The target is a restriction endonuclease from Actinomycetes, or possibly one domain of it.

Target sequence: MRPNTHTVLYDPHGYFGAELPLDRVPYERLITAVLSWTDPATLPPHDYEQIALQLTGHARAVATDVRHHTDLLDDKSGPRALAEIILAEAQRRLDASHKGTLACVQNRARLVRALYERLDRLQPAPGDRTA

Starting nanobody, numbered sequentially along the chain: QVQLVETGGGLVQAGGSLRLSCAASGRPSDILTMAWFRQAPGTEREFVALIFENILTLYADSVKGRFVISRDNDKNMAYLQMNSLKSEDTAIYYCGASSNDLLPYIGREGAMDYWGQGTQVTVSS

Predicted starting complex, target first:
């Protein structure tokens, strides 16, 4: 048995595997497509509901990662306070019921994008460790 | 180019199940969307189901809850599990594929860049 290679394939803890390797590229492709749509009649409402559901689930996964990085910040720091506000706003938007409309799908897509932008700012840039 | 080959069609009694397979060959790594359509005699080809990447599935209302599309990227396969079949499901089933990121055309016949030759599904009473 190849130990770490197979174990990294999301062992019995599938919970950790689901959190660590965000499936970012497919979702960014979906977000790009959704944000390019201009005609609300492109899809019927039930298809928009399914897309919104998928984006909501992904946004929650990204928000979990943002929360994990936020918890590493000093409790009283300004960056932590800002991240807490962003997470609270994201939670309110994700808890609101979604509609089967293009507008709702696009709002969810923008939320996923915003959460990734926050996540990127909370992670060390690859070249910044020398500073 | 991509070639698509469907298998798994046949005759089944109403209430039964079939699993269709679509094997992609050629340059299948360029495929973002795989889909199933069907055409009964005297009708236009109609959308059944699609899978975008490995993250989004959409279904026609007439099959929702009965059919499940899935994909195995390692084997370059797409599958359509058809349960609780009805006589109205009798048709030639076609696999379609698209290398395009333009989801607004997904679910429409013109959105697919490649088509298989089809497999017959017949549901008897």
């Amino acid at each position: 048995m190849r130990p770490n290679t197979h174990t990294v394939l999301y062992d019995p803890h599938g919970y950790f595997g689901a959190e660590l390797p965000l499936d970012r590229v497919p979702y960014e492709r979906l977000i790009t497509a959704v944000l390019s749509w201009t005609d609300p009649a492109t899809l019927p409402p039930h298809d928009y509901e399914q897309i919104a559901l998928q984006l909501t689930g992904h946004a929650r996964a990204v928000a979990t990662d943002v929360r994990h990085h936020t918890d590493l910040l000093d409790d009283k720091s300004g960056p932590r306070a800002l991240a807490e506000i962003i997470l609270a706003e994201a939670q309110r938007r994700l808890d609101a019921s979604h509609k089967g409309t293009l507008a709702c799908v696009q709002n969810r897509a923008r939320l996923v994008r915003a959460l990734y932008e926050r996540l990127d700012r909370l992670q060390p840039a690859p070249g910044d460790r020398t500073a | 180019q991509v070639q698509l080959v469907e298998t798994g069609g046949g005759l089944v009694q109403a209430g039964g199940s079939l699993r269709l397979s679509c094997a992609a060959s050629g340059r299948p790594s360029d495929i973002l969307t795989m889909a199933w359509f069907r055409q009964a005699p005297g009708t236009e080809r109609e959308f059944v189901a699609l899978i975008f990447e490995n993250i989004l599935t959409l279904y026609a209302d007439s099959v929702k809850g009965r059919f499940v599309i899935s994909r195995d990227n390692d084997k370059n396969m797409a599958y359509l599990q058809m349960n609780s079949l009805k006589s109205e499901d009798t048709a030639i089933y076609y696999c379609g594929a698209s290398s395009n990121d333009l989801l607004p055309y997904i679910g429409r016949e013109g959105a697919m860049d490649y088509w298989g030759q089809g497999t017959q599904v017949t549901v008897s009473s």

All structures and binding outcomes described here are computed predictions, not experimental measurements.

## Mutant 1: L56M+L58F

Predicted binding is reduced by L56M+L58F, both in CDR2. The binder's L56 rests against target I51, and methionine spreads further, to L30 and Q54. At 58, phenylalanine meets the same target D47 and Q50 as leucine did. Meanwhile the binder's I55 loses target L30 and its backbone hydrogen bond to Q54, so the new side chains may be unsettling the loop. The starting design remains the reference.

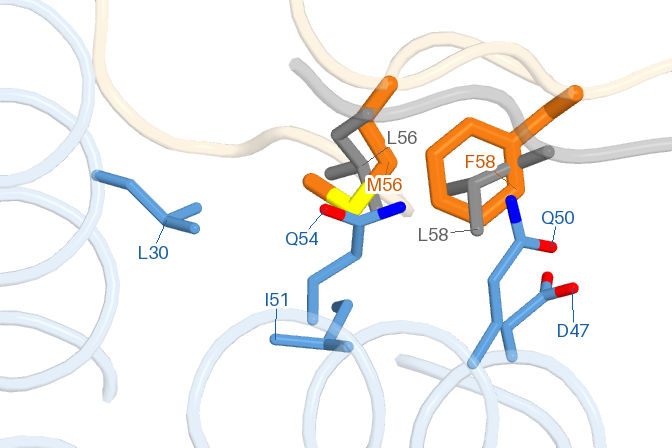
L56M+L58F beside target L30, D47, Q50, I51 and Q54, with old side chains gray, new ones orange and target residues blue. Dashes in these pictures mark polar contacts in a single prediction; the text follows the consensus of the predictions, so the two can differ.

## Mutant 2: L58K

L58K is expected to reduce affinity. The lysine forms a salt bridge with target D47, but gives up leucine's contact with Q50, and the binder settles into a different position. An exposed charge pair often gains little over contact with water, and probably cannot repay the lost packing here. L58 stays.

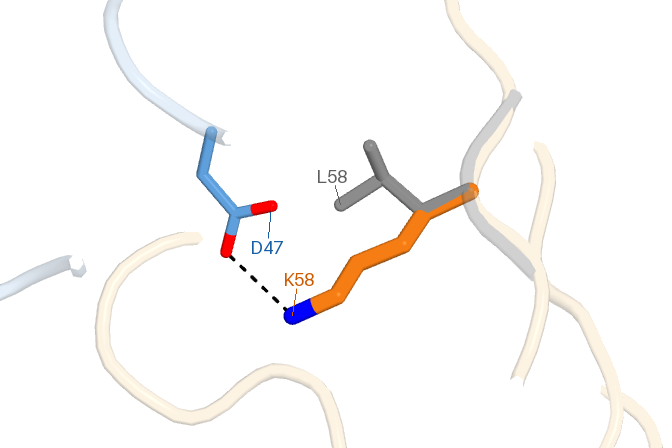
L58K and target D47, with the old binder laid onto the new pose.

## Mutant 3: D101T

With D101T in CDR3, predicted binding is improved. The aspartate has no lasting partner on the target, whereas threonine sits against target A33. The binder's framework K64 also picks up a hydrogen bond to target H46. A small, uncharged side chain plausibly suits the nonpolar surface around A33 better than a carboxylate does. This mutant becomes the reference.

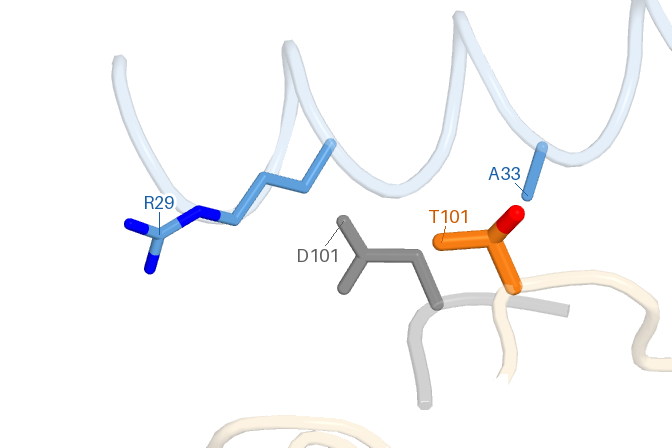
D101T with target R29 and A33.

## Mutant 4: L56N

Predicted binding is sharply reduced by L56N, to the point that the binder can no longer be placed reliably on the target. Asparagine is close to leucine in size, but presents a polar amide where a hydrocarbon touched target I51. With no trustworthy new contacts to inspect, the likely reading is that this spot needs nonpolar packing. The reference keeps L56.

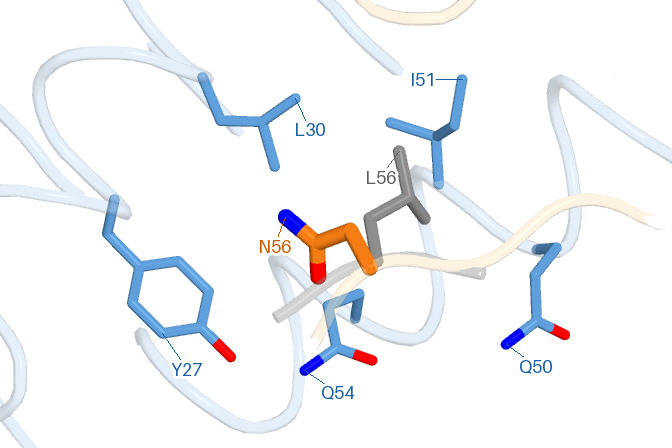
L56N laid onto the earlier design's pose, with target Y27, L30, Q50, I51 and Q54.

## Mutant 5: T101V+G107H

T101V+G107H is expected to enhance affinity. Where glycine offered the target nothing, the binder's H107 lies against target L43 and P44 and hydrogen bonds to D47. Nearby, binder L102 gains a backbone hydrogen bond to target W37, and binder I106 reaches L43.

V101 lets go of target A33, so that contact appears dispensable, and the K64 hydrogen bond also disappears. Histidine looks like the main contributor, though it is not tested alone. Both mutations enter the reference.

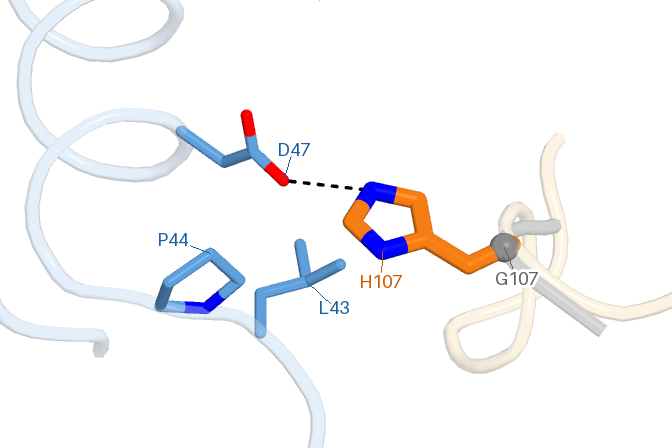
G107H with target L43, P44 and D47.

## Mutant 6: F52M+Y105L

For F52M+Y105L, predicted binding is reduced. The binder's F52 spans target R29 and L30, while methionine holds only L30. Y105 just grazes target T42, and leucine there finds no consistent partner. Binder L102 also loses its backbone hydrogen bond to target W37. A flat ring may be better at covering the arginine's long side chain, although either mutation could be responsible. Neither is kept.

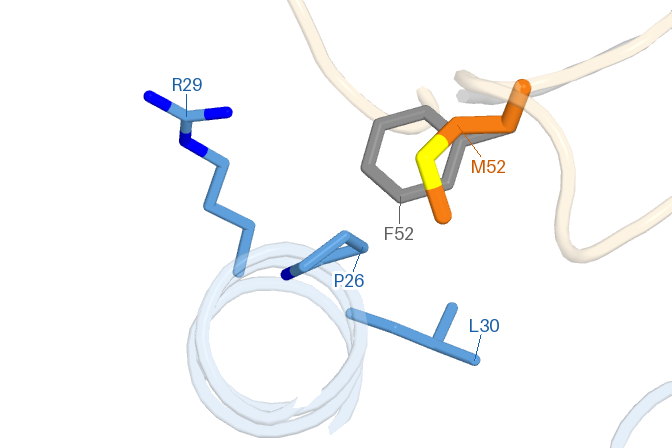
F52M with target P26, R29 and L30.

## Mutant 7: I55R

I55R is expected to reduce affinity severely, and yields no dependable bound structure. In the reference, I55 nestles among target P26, Y27 and L30, with its backbone hydrogen bonded to Q54. Arginine would bring a long, charged side chain into this largely hydrophobic patch, which is probably costly. The isoleucine is retained.

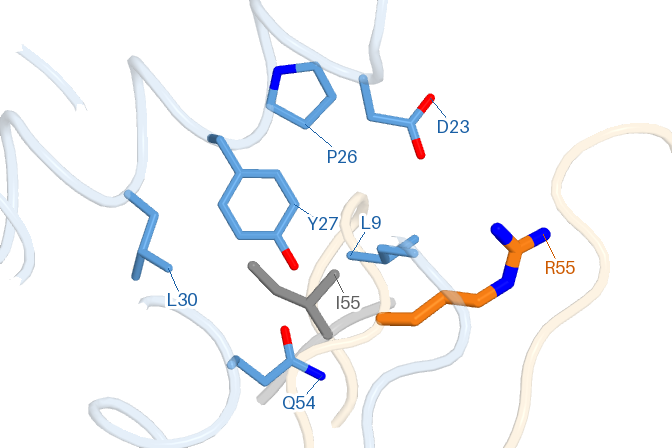
I55R with target L9, D23, P26, Y27, L30 and Q54.

## Mutant 8: F52I+I55M+L102H

Predicted binding is greatly reduced with F52I+I55M+L102H. Isoleucine at 52 keeps target L30 but trades R29 for W37. M55 still occupies the hydrophobic patch, though its backbone now bonds to target H58 instead of Q54. Histidine at binder position 102 only skims target W37, without leucine's backbone hydrogen bond.

The whole binder moves, and its L56 and L58 both lose target Q50. The new contacts seem a poor exchange for the old arrangement, but the loss cannot be assigned to one mutation. All three are dropped.

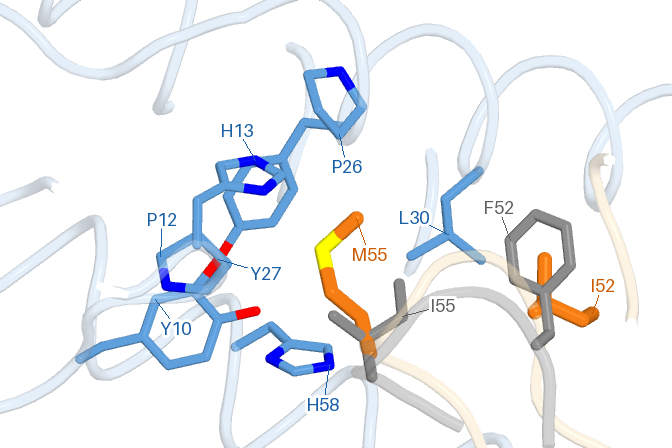
I55M+F52I with target Y10, P12, H13, P26, Y27, L30 and H58.

## Mutant 9: P104Q+I106V+M112Y

Predicted binding is improved by P104Q+I106V+M112Y. Proline at binder position 104 touches target W37 and T42. Glutamine preserves those contacts, extends to L43, and hydrogen bonds to Y48 and to the backbone of T38 and D39. Its amide can both donate and accept hydrogen bonds, a good match for this target loop.

V106 makes less contact with target L43 than isoleucine did, and position 112 stays off the interface. That points to Q104 as the source of the gain, without proving it. The triple mutant is the new reference.

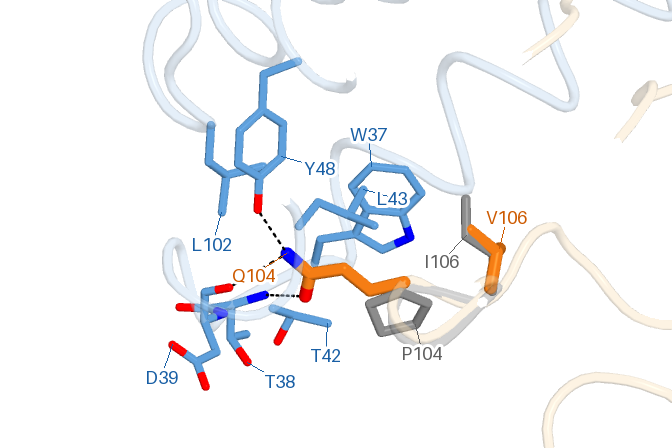
P104Q+I106V with target W37, T38, D39, T42, L43, Y48 and L102.

## Mutant 10: Q104L+H107K

Q104L+H107K is expected to reduce affinity. Leucine cannot make glutamine's side-chain hydrogen bonds and is left touching only target W37. Lysine replaces histidine's hydrogen bond to target D47 with a salt bridge, and lies against L43 in place of P44. As in mutant 2, pairing a lysine with D47 comes with no overall benefit, though here the lost network at 104 may be the larger cost. Q104 and H107 remain.

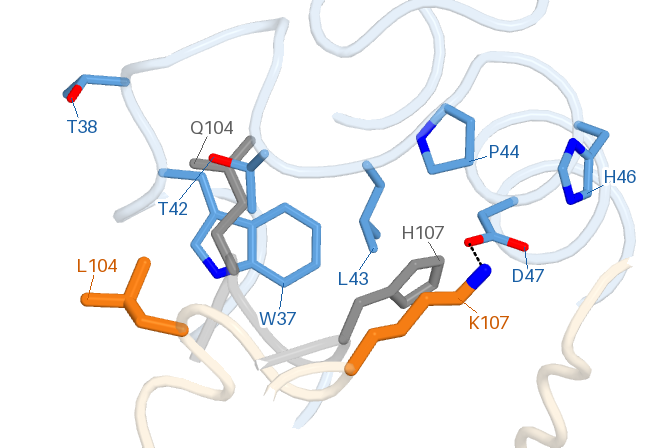
Q104L+H107K with target W37, T38, T42, L43, P44, H46 and D47.

## Mutant 11: L56F+L103G

With L56F+L103G, predicted binding is heavily reduced. Phenylalanine keeps target I51, leaves Q50 and reaches L30 and Q54, much as methionine did in mutant 1. Again the binder's I55 loses its backbone hydrogen bond, while other CDR2 backbone bonds form, suggesting a loop adjusting to extra bulk. Position 103 has only marginal contact with target W37 either way, but glycine could loosen CDR3, and binder Q104 does lose target L43. The reference stands.

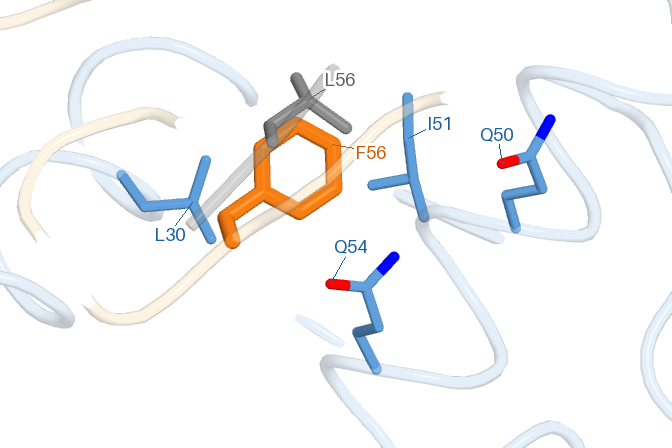
L56F with target L30, Q50, I51 and Q54.

## Mutant 12: F52L+N54M+L102F

The combination F52L+N54M+L102F is expected to reduce affinity. Like methionine and isoleucine before it, leucine at 52 holds target L30 but not R29. M54 gives up asparagine's hydrogen bond to target D23 and gains nothing in return. The binder's F102 preserves the interactions with target W37 and adds L30, which apparently does not offset the CDR2 losses. None of these mutations is carried forward.

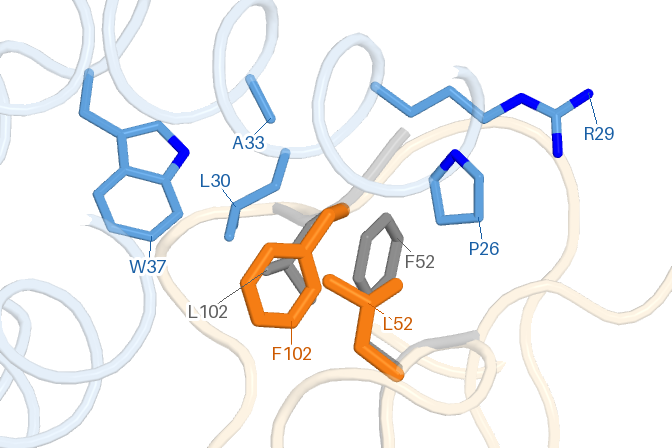
L102F+F52L with target P26, R29, L30, A33 and W37.

## Mutant 13: E53D

Predicted binding is essentially unchanged by E53D. Aspartate is shorter than glutamate, yet it still touches target P26 and forms the salt bridge with R29. Arginine's flexibility may let it meet either acid. With no clear gain, the reference keeps E53.

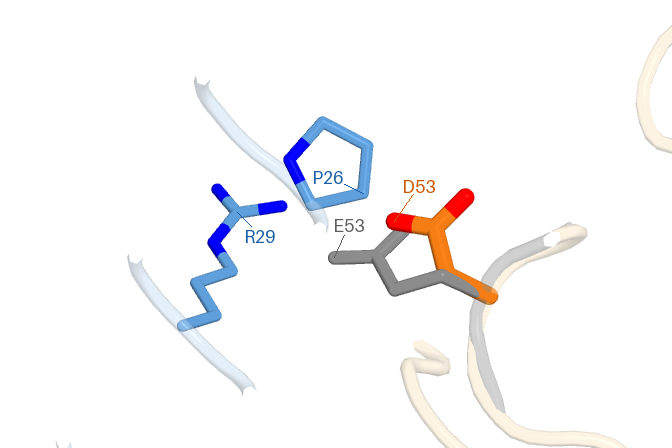
E53D with target P26 and R29.

## Mutant 14: I55F

I55F leaves predicted binding about the same. The ring covers target P26, Y27 and L30 as isoleucine does, and leans on Q54 while the backbone hydrogen bond to that residue is lost. The patch seems to have room for a larger hydrophobic group, and losing that bond need not be harmful in itself. I55 stays in the reference.

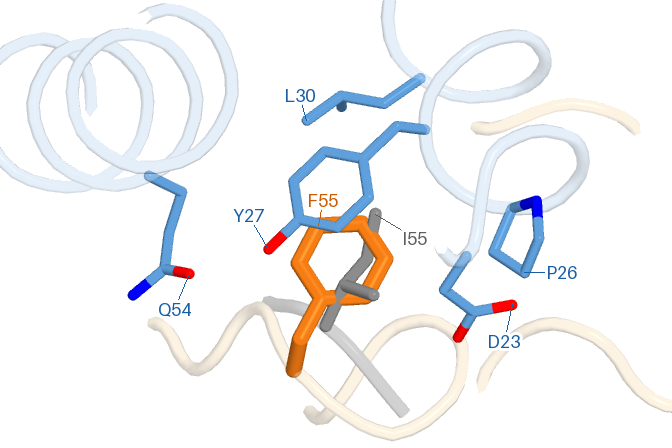
I55F with target D23, P26, Y27, L30 and Q54.

## Mutant 15: Y59L

Y59L is expected to have little effect on affinity. Tyrosine and leucine both merely brush target H46 and D47, consistent with a position at the rim of the interface. Binder D61 gains contact with target H46, while binder L56 loses Q50. The mutation is not adopted.

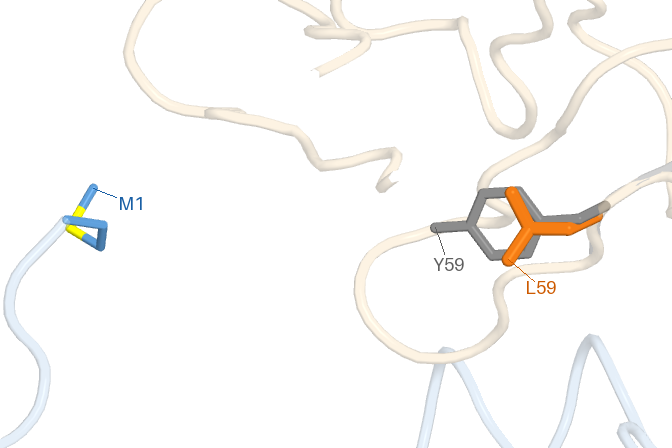
Y59L with target M1.

## What this target wants from a binder

The best design is mutant 9, which carries D101V+P104Q+I106V+G107H+M112Y relative to the start. Its predicted binding is greatly improved, and its interface is modelled with confidence.

Final sequence: QVQLVETGGGLVQAGGSLRLSCAASGRPSDILTMAWFRQAPGTEREFVALIFENILTLYADSVKGRFVISRDNDKNMAYLQMNSLKSEDTAIYYCGASSNVLLQYVHREGAYDYWGQGTQVTVSS

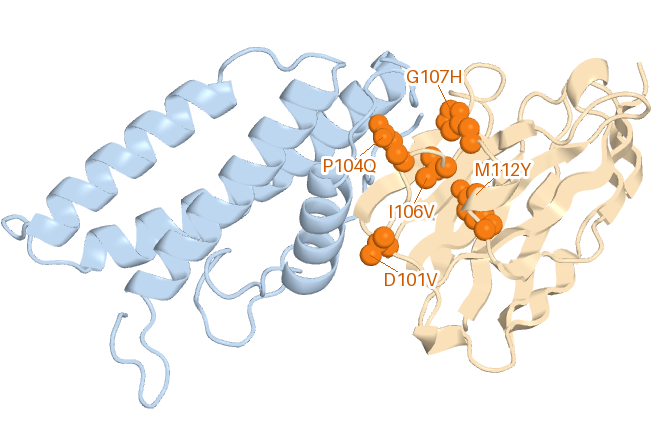
The whole final complex, with the target pale blue, the binder pale orange and side chains that differ from the start as orange spheres.

In CDR2, the predictions favor a well-fitted hydrophobic core: an aromatic ring at 52 across target R29 and L30, isoleucine or phenylalanine at 55 against P26, Y27 and L30, and leucines at 56 and 58 along D47, Q50 and I51. Polar partners flank it, with either acid at 53 for target R29 and asparagine at 54 for D23.

In CDR3, where all the retained mutations lie, they favor hydrogen bonding combined with packing. Glutamine at 104 engages target Y48 and the T38 and D39 backbone, histidine at 107 meets P44 and D47, and the binder's L102 holds target W37. A small, uncharged residue is preferred over aspartate at 101.

The clearest things to avoid are arginine at 55 and asparagine at 56, each very damaging to predicted binding on its own, and trading the packing at 58 for a salt bridge. Bulkier residues at 56, nonaromatic residues at 52 and leucine at 104 also look unfavorable, although they were tried only alongside other mutations.